# A nanobody against a DUF4160 domain-containing protein

The target, a DUF4160 domain-containing protein from Burkholderiales: MKPKIAWVILNMPAVLPPFRAWRIVIYPNDHRPPHVHVLGVEEHARFELLCDLARVKLYSQKGFTLQQLRQLAAYLTRHIGQLCQQWENIHG

The starting nanobody, numbered sequentially along its chain: EVQLVESGGGLVQAGGSLRLSCAASGSTDSIYYVGWYRQAPGKQRVVVASILEGGPPEYSNSVKGRFTISRDNAKNTVYLQMNSLKPEDTAVYYCWLPDLFGDDYWGQGTQVTVSS

Here is the predicted structure of the unmutated complex.
Amino acid sequence: MKPKIAWVILNMPAVLPPFRAWRIVIYPNDHRPPHVHVLGVEEHARFELLCDLARVKLYSQKGFTLQQLRQLAAYLTRHIGQLCQQWENIHG
Amino acid sequence: EVQLVESGGGLVQAGGSLRLSCAASGSTDSIYYVGWYRQAPGKQRVVVASILEGGPPEYSNSVKGRFTISRDNAKNTVYLQMNSLKPEDTAVYYCWLPDLFGDDYWGQGTQVTVSS
């Protein structure tokens, strides 16, 4: 499981600098609504990009604490303009 | 669910100061973003100040240097210190707390009126 998914993720450009050890990625084959993946060794979260509202919404997660999710949401929201642009560059 | 109680509005002369408070209760542990908006008569509600968790306060250009947003996590309260008030600051001020799950929580608003 992890080696193949981790290999694909490591070879895709990250859309932001990592937050601590967690990578922020947009997959080229994902469907709308706009979202990003946050990936750790044992952690995975998906955040929907609410581009009209200039913030994010947690869609799903495994392995993160609530405090970590708040910190991630804040980090993503601080960069929401860049994330929304990168989503459109990839999927638009 | 989150409940918000705003206080601290009122009538003040130009050059004066007010401190708004927004006390939050309920399921506040999913809140990562806090802010103050205002709506002047006949205008759109616009952001005044905000804080993302872990980041610095942000301010609209019209209030920079005069207003200070802060939060007290122990009291679950957000403040807006408003100094050097001008008549154009007259508005209803709303606190705003979106959460991780896409829910927005708004206060009912508190009137601030600045006389010349």

Every structure and binding effect here is computed rather than measured.

## Charged positions in CDR2 and CDR3

Does E53R improve binding, or is it a liability? It's predicted to be a major liability. The binder's Glu53, in CDR2, rests against the target's Arg70 and forms a salt bridge with it. Arginine replaces that attraction with a like charge, which probably explains why the variant cannot be placed reliably. The starting design remains the baseline.

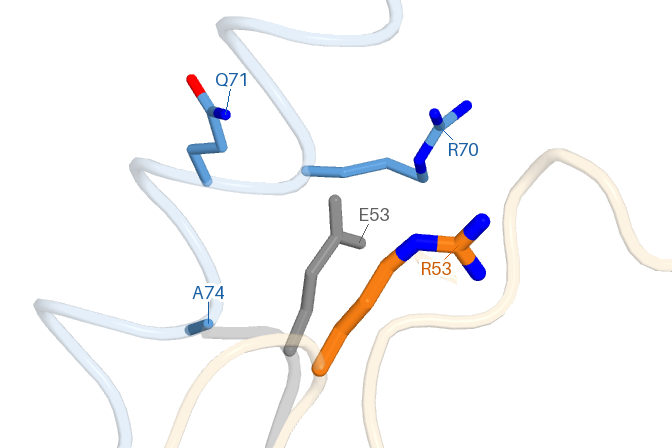
E53R near the target's Arg70, Gln71 and Ala74, with the old side chain gray, the new one orange and target residues blue. Here and below, any dashes link polar atoms that lie close in one sampled model; a bond that most other predictions lack is treated as absent in the text.

Is binding lost with D103N? No, the prediction is a gain, and this becomes the baseline. The mutation removes a negative charge from CDR3 while keeping nearly the same shape. Neither residue makes lasting contact with the target, so the contacts don't explain the improvement.

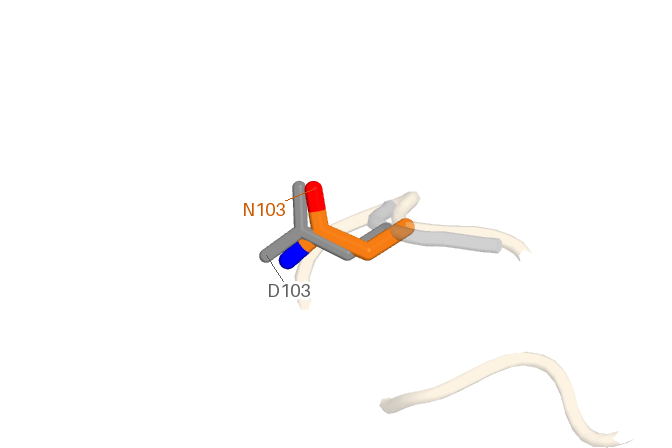
D103N, with no target residue close enough to draw.

## CDR1 and the flanks of CDR3

If S30T and G102A were adopted, would they be worth keeping? No, predicted binding falls sharply. Each adds a methyl group and firms up a glancing contact: Thr30 in CDR1 with the target's Leu66, and Ala102 in CDR3 with its Lys57. Meanwhile, the binder's Tyr33 loses touch with target Thr77. The loops may have shifted, but the trial cannot assign blame.

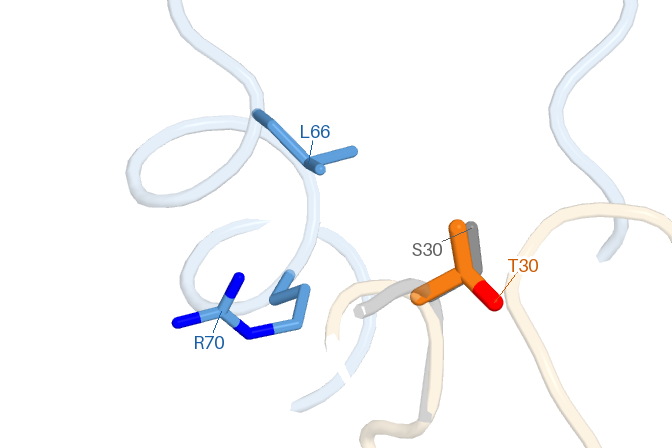
S30T beside the target's Leu66 and Arg70.

Is the combined effect of S30T, Y32F, G55S and P98G on affinity enhancing, neutral or detrimental? Enhancing, by prediction, and all four join the baseline.

In CDR1, Phe32 gives up tyrosine's hydrogen bond to the backbone of target Val56, but its ring still lies against Arg70, Ala73 and Ala74 on the target's helical face. In CDR2, Ser55 supplies a hydroxyl that hydrogen-bonds to target Arg78, which glycine only grazed. Gly98 in CDR3 keeps little of proline's contact with target Arg55, and Thr30 stays peripheral. The new hydrogen bond may help, though the credit belongs to the group.

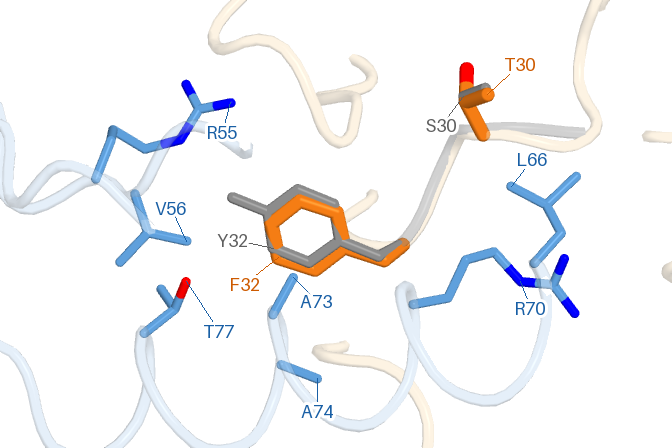
Y32F and S30T, with target residues including Val56, Leu66, Arg70, Ala73 and Ala74.

Would you expect Y33I, S55K, F101M and D104M to loosen the binder's hold? Yes, the modelled hold is much looser, and they are dropped. Ile33 lacks the tyrosine's contacts with target Arg55 and Thr77, while Met101 touches target Leu58 as phenylalanine did. The likelier trouble is electrostatic. The binder's Lys55 trades a hydrogen bond for a positive charge beside target Arg78, and Met104 can touch target Arg55 but cannot replace aspartate's salt bridge.

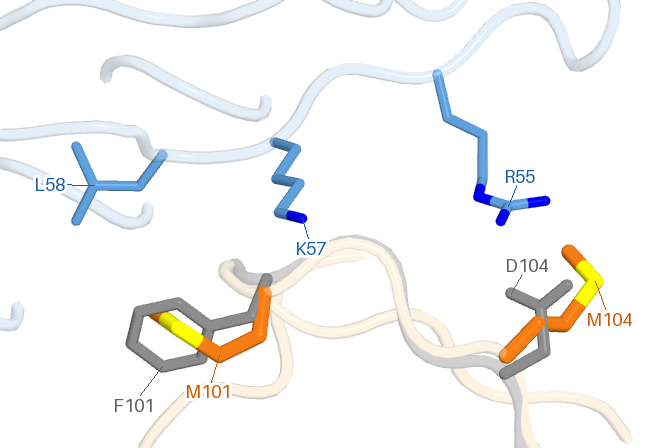
F101M and D104M beside the target's Arg55, Lys57 and Leu58.

## Leu100 and the helix-facing loops

Does L100E help binding or hurt it? It's predicted to hurt badly, with no dependable bound arrangement, so leucine stays. The binder's Leu100, in CDR3, makes a backbone-to-backbone hydrogen bond with Leu58 on a target strand and nestles against the helical Leu69 and Arg70. Despite that nearby arginine, the spot seems to need a nonpolar side chain, probably because a carboxylate is costly to shield from water.

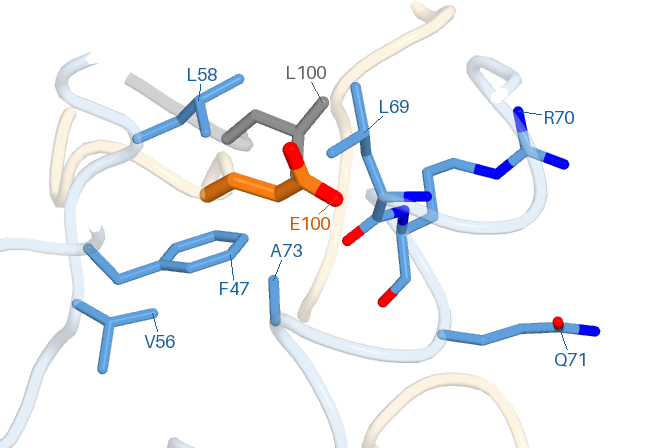
L100E laid onto the earlier design's pose, near target residues including Leu58, Leu69 and Arg70.

Is binding lost with D29E, L52I, L100I and F101Y? Yes, predicted binding declines steeply, and none is kept. Glu29 in CDR1 preserves aspartate's contacts with target Leu66 and Arg70, and Tyr101 still meets target Leu58. However, Ile52 in CDR2 retains only Thr77 from leucine's patch of Ala74, Thr77 and Arg78. Ile100 keeps its backbone bond but leaves target Leu69 and Arg70.

Although the binder's Thr30 gains contact with Leu66, its Tyr33 and Glu53 lose their packing against Thr77 and Arg70. Even conservative swaps, taken together, can apparently unseat a binder from the helical face.

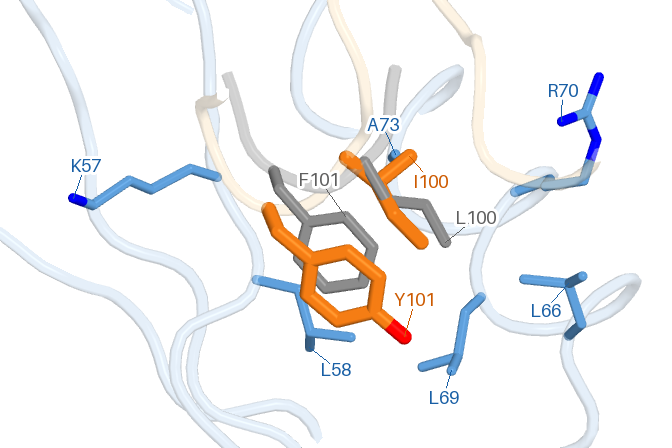
L100I and F101Y, with target residues including Leu58, Leu69 and Arg70.

Would T30V and D99Q be worth keeping for binding purposes? No, computed binding is far weaker, and the pose becomes uncertain. The binder's Thr30 only skims target Leu66 and Arg70, and its Asp99 only skims target Arg55. Losing a hydroxyl and a negative charge might disturb loop shape or attraction to those arginines, but such faint contacts don't explain the drop.

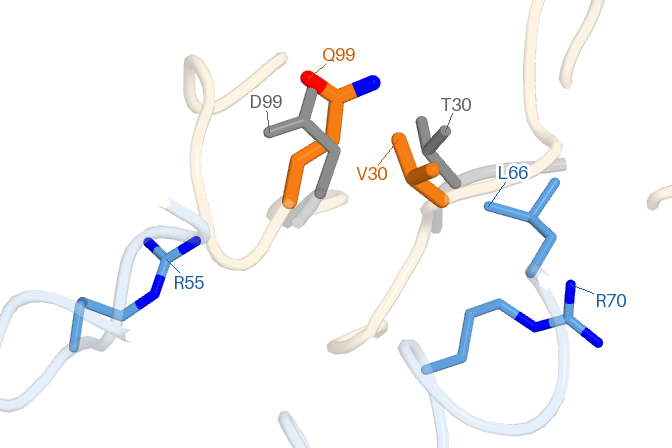
T30V and D99Q laid onto the earlier design's pose, near the target's Arg55, Leu66 and Arg70.

How would you classify L52I with E53Y: enhancing, neutral or detrimental? Strongly detrimental in the prediction, leaving the baseline unchanged. Ile52 keeps target Ala74 and Arg78 but loses Thr77. Tyr53 lies against target Arg70 and Gln71, hydrogen-bonds to Gln67 and makes a backbone hydrogen bond to Arg78. Those additions apparently cannot make up for the lost salt bridge, the altered fit at position 52, or both.

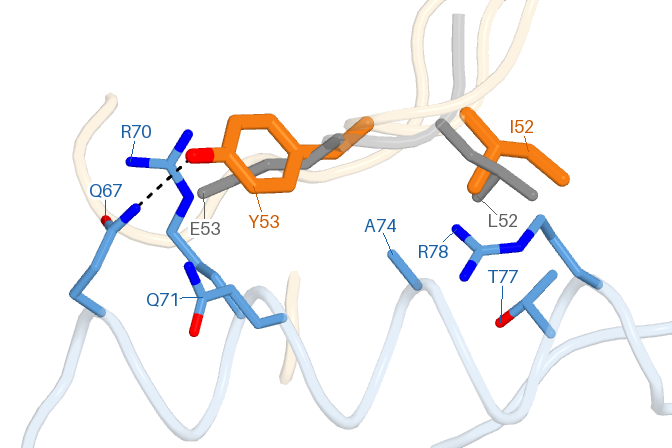
E53Y and L52I beside the target's Gln67, Arg70, Gln71, Ala74, Thr77 and Arg78.

## CDR3 along the target's strands

Would you expect Y33H and G102A to loosen the hold? No, they are predicted to tighten it, and both enter the baseline. His33 gives up tyrosine's contacts with target Arg55 and Thr77. Ala102 sets its methyl against target Lys57, where glycine only brushed the strand, and the binder's Leu100 gains side-chain contact with target Leu58.

A snugger CDR3 is a plausible reason. Yet G102A also appeared in the poor pairing with S30T on an earlier baseline, so its value may depend on its surroundings.

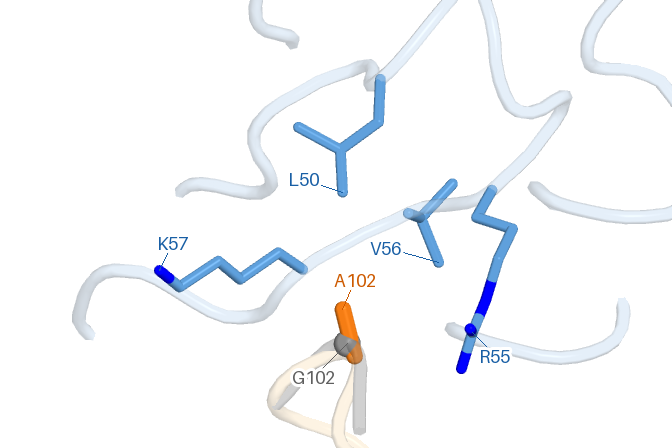
G102A beside the target's Leu50, Arg55, Val56 and Lys57.

Do L100I and F101Y improve binding, or are they a liability? Neither; they're predicted to be about neutral and are not adopted. Ile100 keeps the backbone bond and the contacts with target Leu58, Leu69 and Arg70, and adds Ala73. Tyr101 meets Leu58 just as phenylalanine does. Similar nonpolar and aromatic shapes seem acceptable here, which casts suspicion on D29E and L52I in the earlier four-mutation trial, although the baseline has since changed.

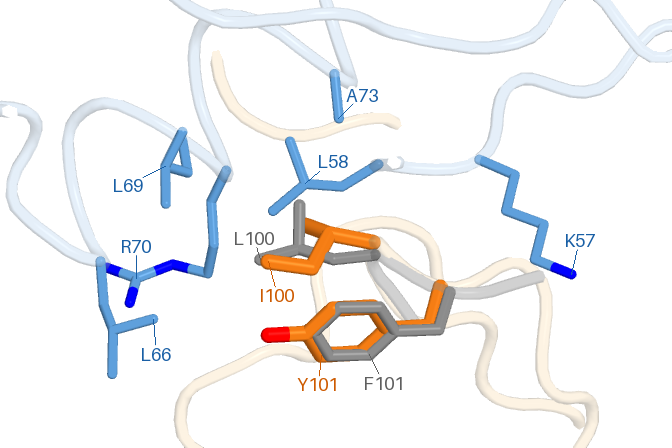
L100I and F101Y near the target's Lys57, Leu58, Leu66, Leu69, Arg70 and Ala73.

Is binding lost with I31L, E53W, G98S and L100I? Yes, modelled binding declines, and the set is discarded. Leu31 and Ser98 stay as marginal as their predecessors, near target Arg70 and Arg55 respectively, and Ile100 again adds target Ala73. The clearest loss is at binder position 53, where tryptophan covers target Arg70 and Gln71 but offers no charge for a salt bridge. That makes it the leading suspect.

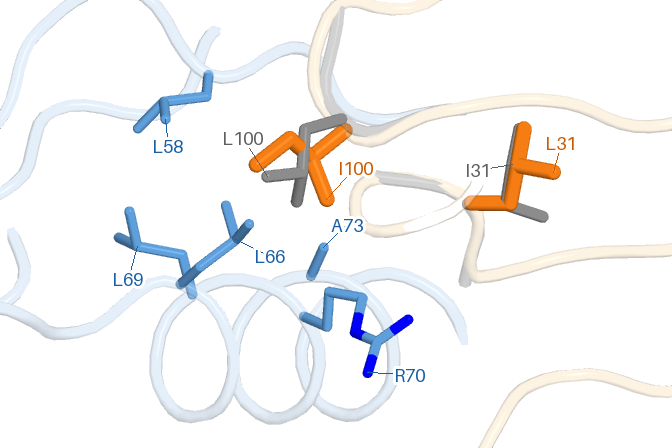
L100I and I31L near the target's Leu58, Leu66, Leu69, Arg70 and Ala73.

## CDR1 along the helical face

If D29L were adopted, would it be worth keeping? Not especially; predicted binding barely changes, and aspartate stays. Leucine preserves both the contact with target Leu66 and the backbone hydrogen bond to target Arg70. Neither interaction needs a carboxylate, which probably explains why this acidic residue is replaceable.

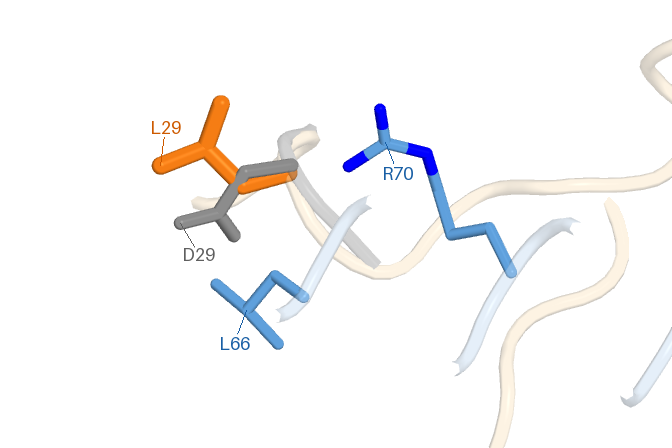
D29L beside the target's Leu66 and Arg70.

Are F32Y, E53T, S55P and G98S together enhancing, neutral or detrimental for affinity? The prediction is detrimental, so the baseline holds. Tyr32 adds a hydrogen bond to target Thr77, and Pro55 leans on target Arg78, which serine now only grazes. Ser98 and the backbone of the binder's Ala102 both hydrogen-bond to target Arg55. But Thr53, while touching target Arg70 and Gln71, forfeits the salt bridge, and that loss may outweigh the gains.

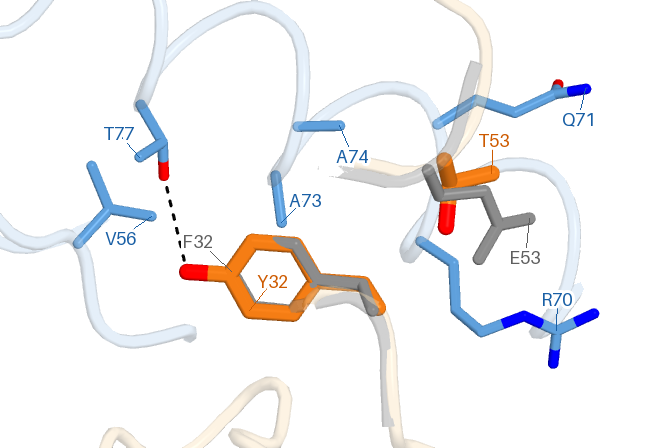
F32Y and E53T, with target residues including Arg70, Gln71, Ala73, Ala74 and Thr77.

Would F32Y alone loosen the hold? No, the computed hold is about the same, and phenylalanine stays. Either ring lies against target Arg70, Ala73 and Ala74. Tyrosine's added hydrogen bond to target Thr77 brings no evident benefit, perhaps because it merely replaces bonds to water. The previous trial's decline therefore probably involves the other mutations.

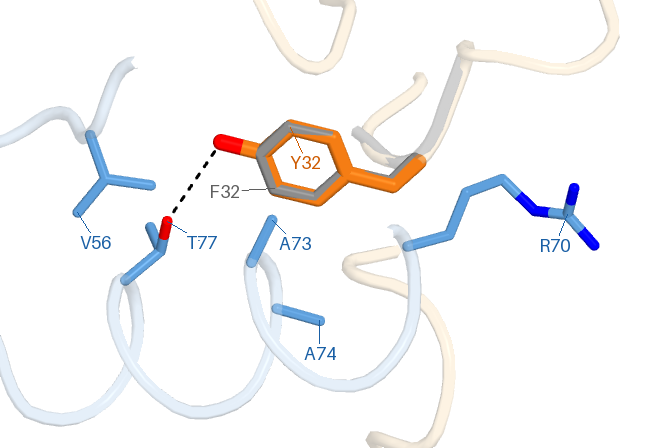
F32Y beside the target's Val56, Arg70, Ala73, Ala74 and Thr77.

Does T30E improve binding, or is it a liability? Neither, according to the prediction, so threonine remains. The longer glutamate rests against target Leu66, which threonine only grazed, but forms no salt bridge with target Arg70. Simply putting an acid near this arginine seems insufficient.

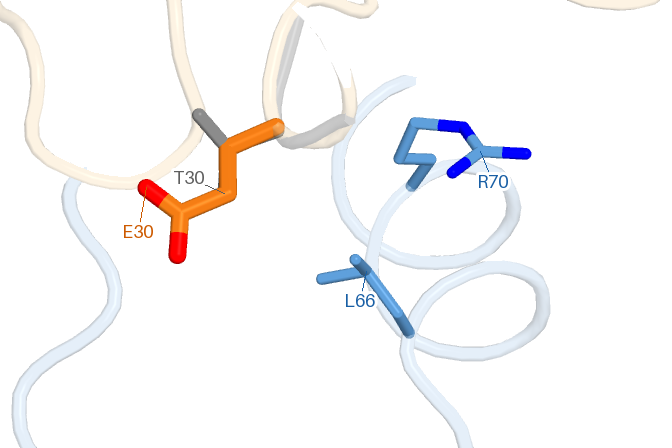
T30E beside the target's Leu66 and Arg70.

## The rim of CDR3

Is binding lost with T30S, H33Y, A102G and N103D? Yes, predicted binding weakens, and these returns to the starting residues are not kept. Tyr33 regains target Arg55 and Thr77, while Ser30 and Asp103 remain peripheral. Gly102 keeps only a faint touch on target Lys57, and the binder's Leu100 and Phe101 both lose their packing against target Leu58. This suggests that seating CDR3 on the strand matters more than Tyr33's contacts.

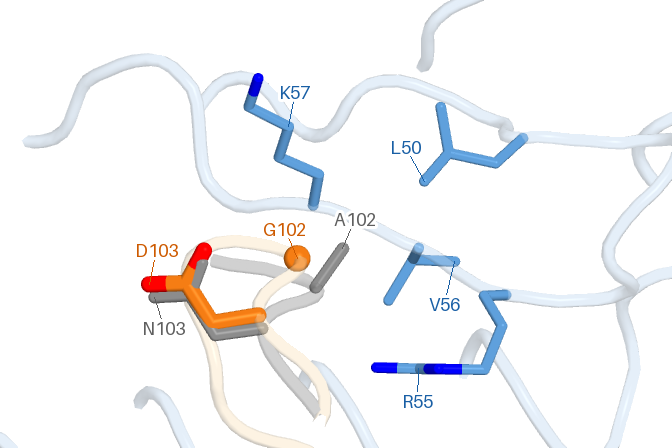
A102G and N103D near the target's Leu50, Arg55, Val56 and Lys57.

Would D29F, G98H, A102I and D104T be worth adopting? No, predicted binding deteriorates greatly, and no trustworthy pose emerges. Phe29 puts a large ring where aspartate met target Leu66. His98 and Ile102 add bulk beside target Arg55 and Lys57, and Thr104 removes the charge that paired with Arg55. Crowding and the lost salt bridge are both plausible causes, but cannot be separated.

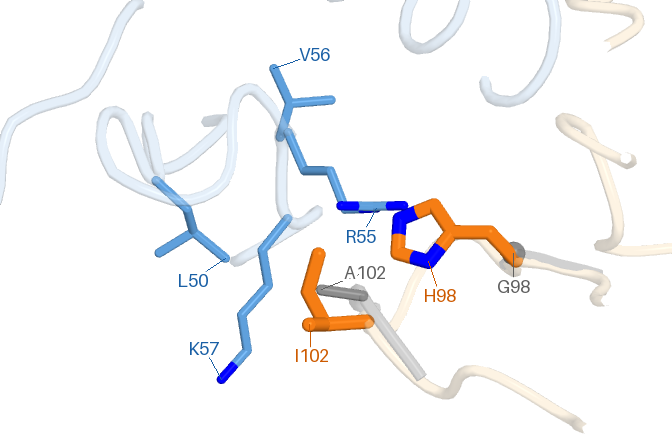
A102I and G98H near the target's Leu50, Arg55, Val56 and Lys57.

## The whole interface

The best design overall carries S30T, Y32F, Y33H, G55S, P98G, G102A and D103N. Its interface is modelled with confidence, and it is predicted to bind far better than the starting nanobody.

Its sequence is: EVQLVESGGGLVQAGGSLRLSCAASGSTDTIFHVGWYRQAPGKQRVVVASILEGSPPEYSNSVKGRFTISRDNAKNTVYLQMNSLKPEDTAVYYCWLGDLFANDYWGQGTQVTVSS

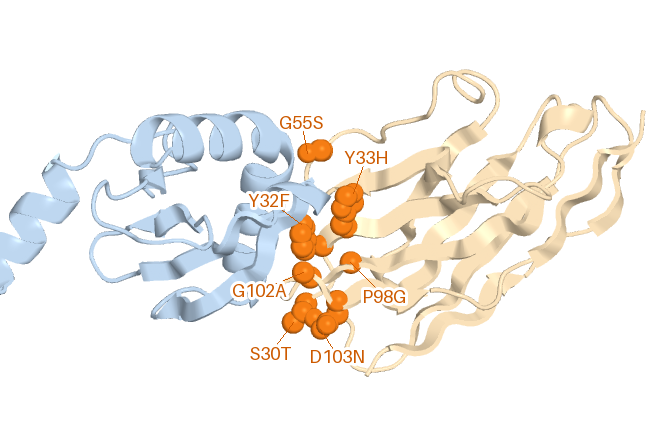
The final complex, with the target pale blue, the binder pale orange and side chains that differ from the start as orange spheres.

The predictions favor a binder that spans the target's helical face and neighboring strands, with acids at binder positions 53 and 104 to pair with target Arg70 and Arg55. The case is strongest for Glu53, since every trial replacing it fares worse. Asp104 is only ever replaced alongside other residues.

On the helical face, they favor an aromatic ring at binder position 32, either phenylalanine or tyrosine, over Ala73 and Ala74, and leucine at 52 against Ala74, Thr77 and Arg78. Position 29 contributes a backbone bond to Arg70 and accepts aspartate or leucine.

Along the strand, they favor leucine or isoleucine at binder position 100 with its backbone bonded to target Leu58, an aromatic residue at 101, and a small alanine at 102, in the company of His33. Neutral asparagine is preferred to aspartate at 103, for reasons the contacts don't reveal.

The predictions argue against positive charges facing the target's arginines, an acid at binder position 100, and trading a salt bridge for extra neutral contacts. More tentatively, they disfavor isoleucine at 52 and bulky side chains at 98 and 102.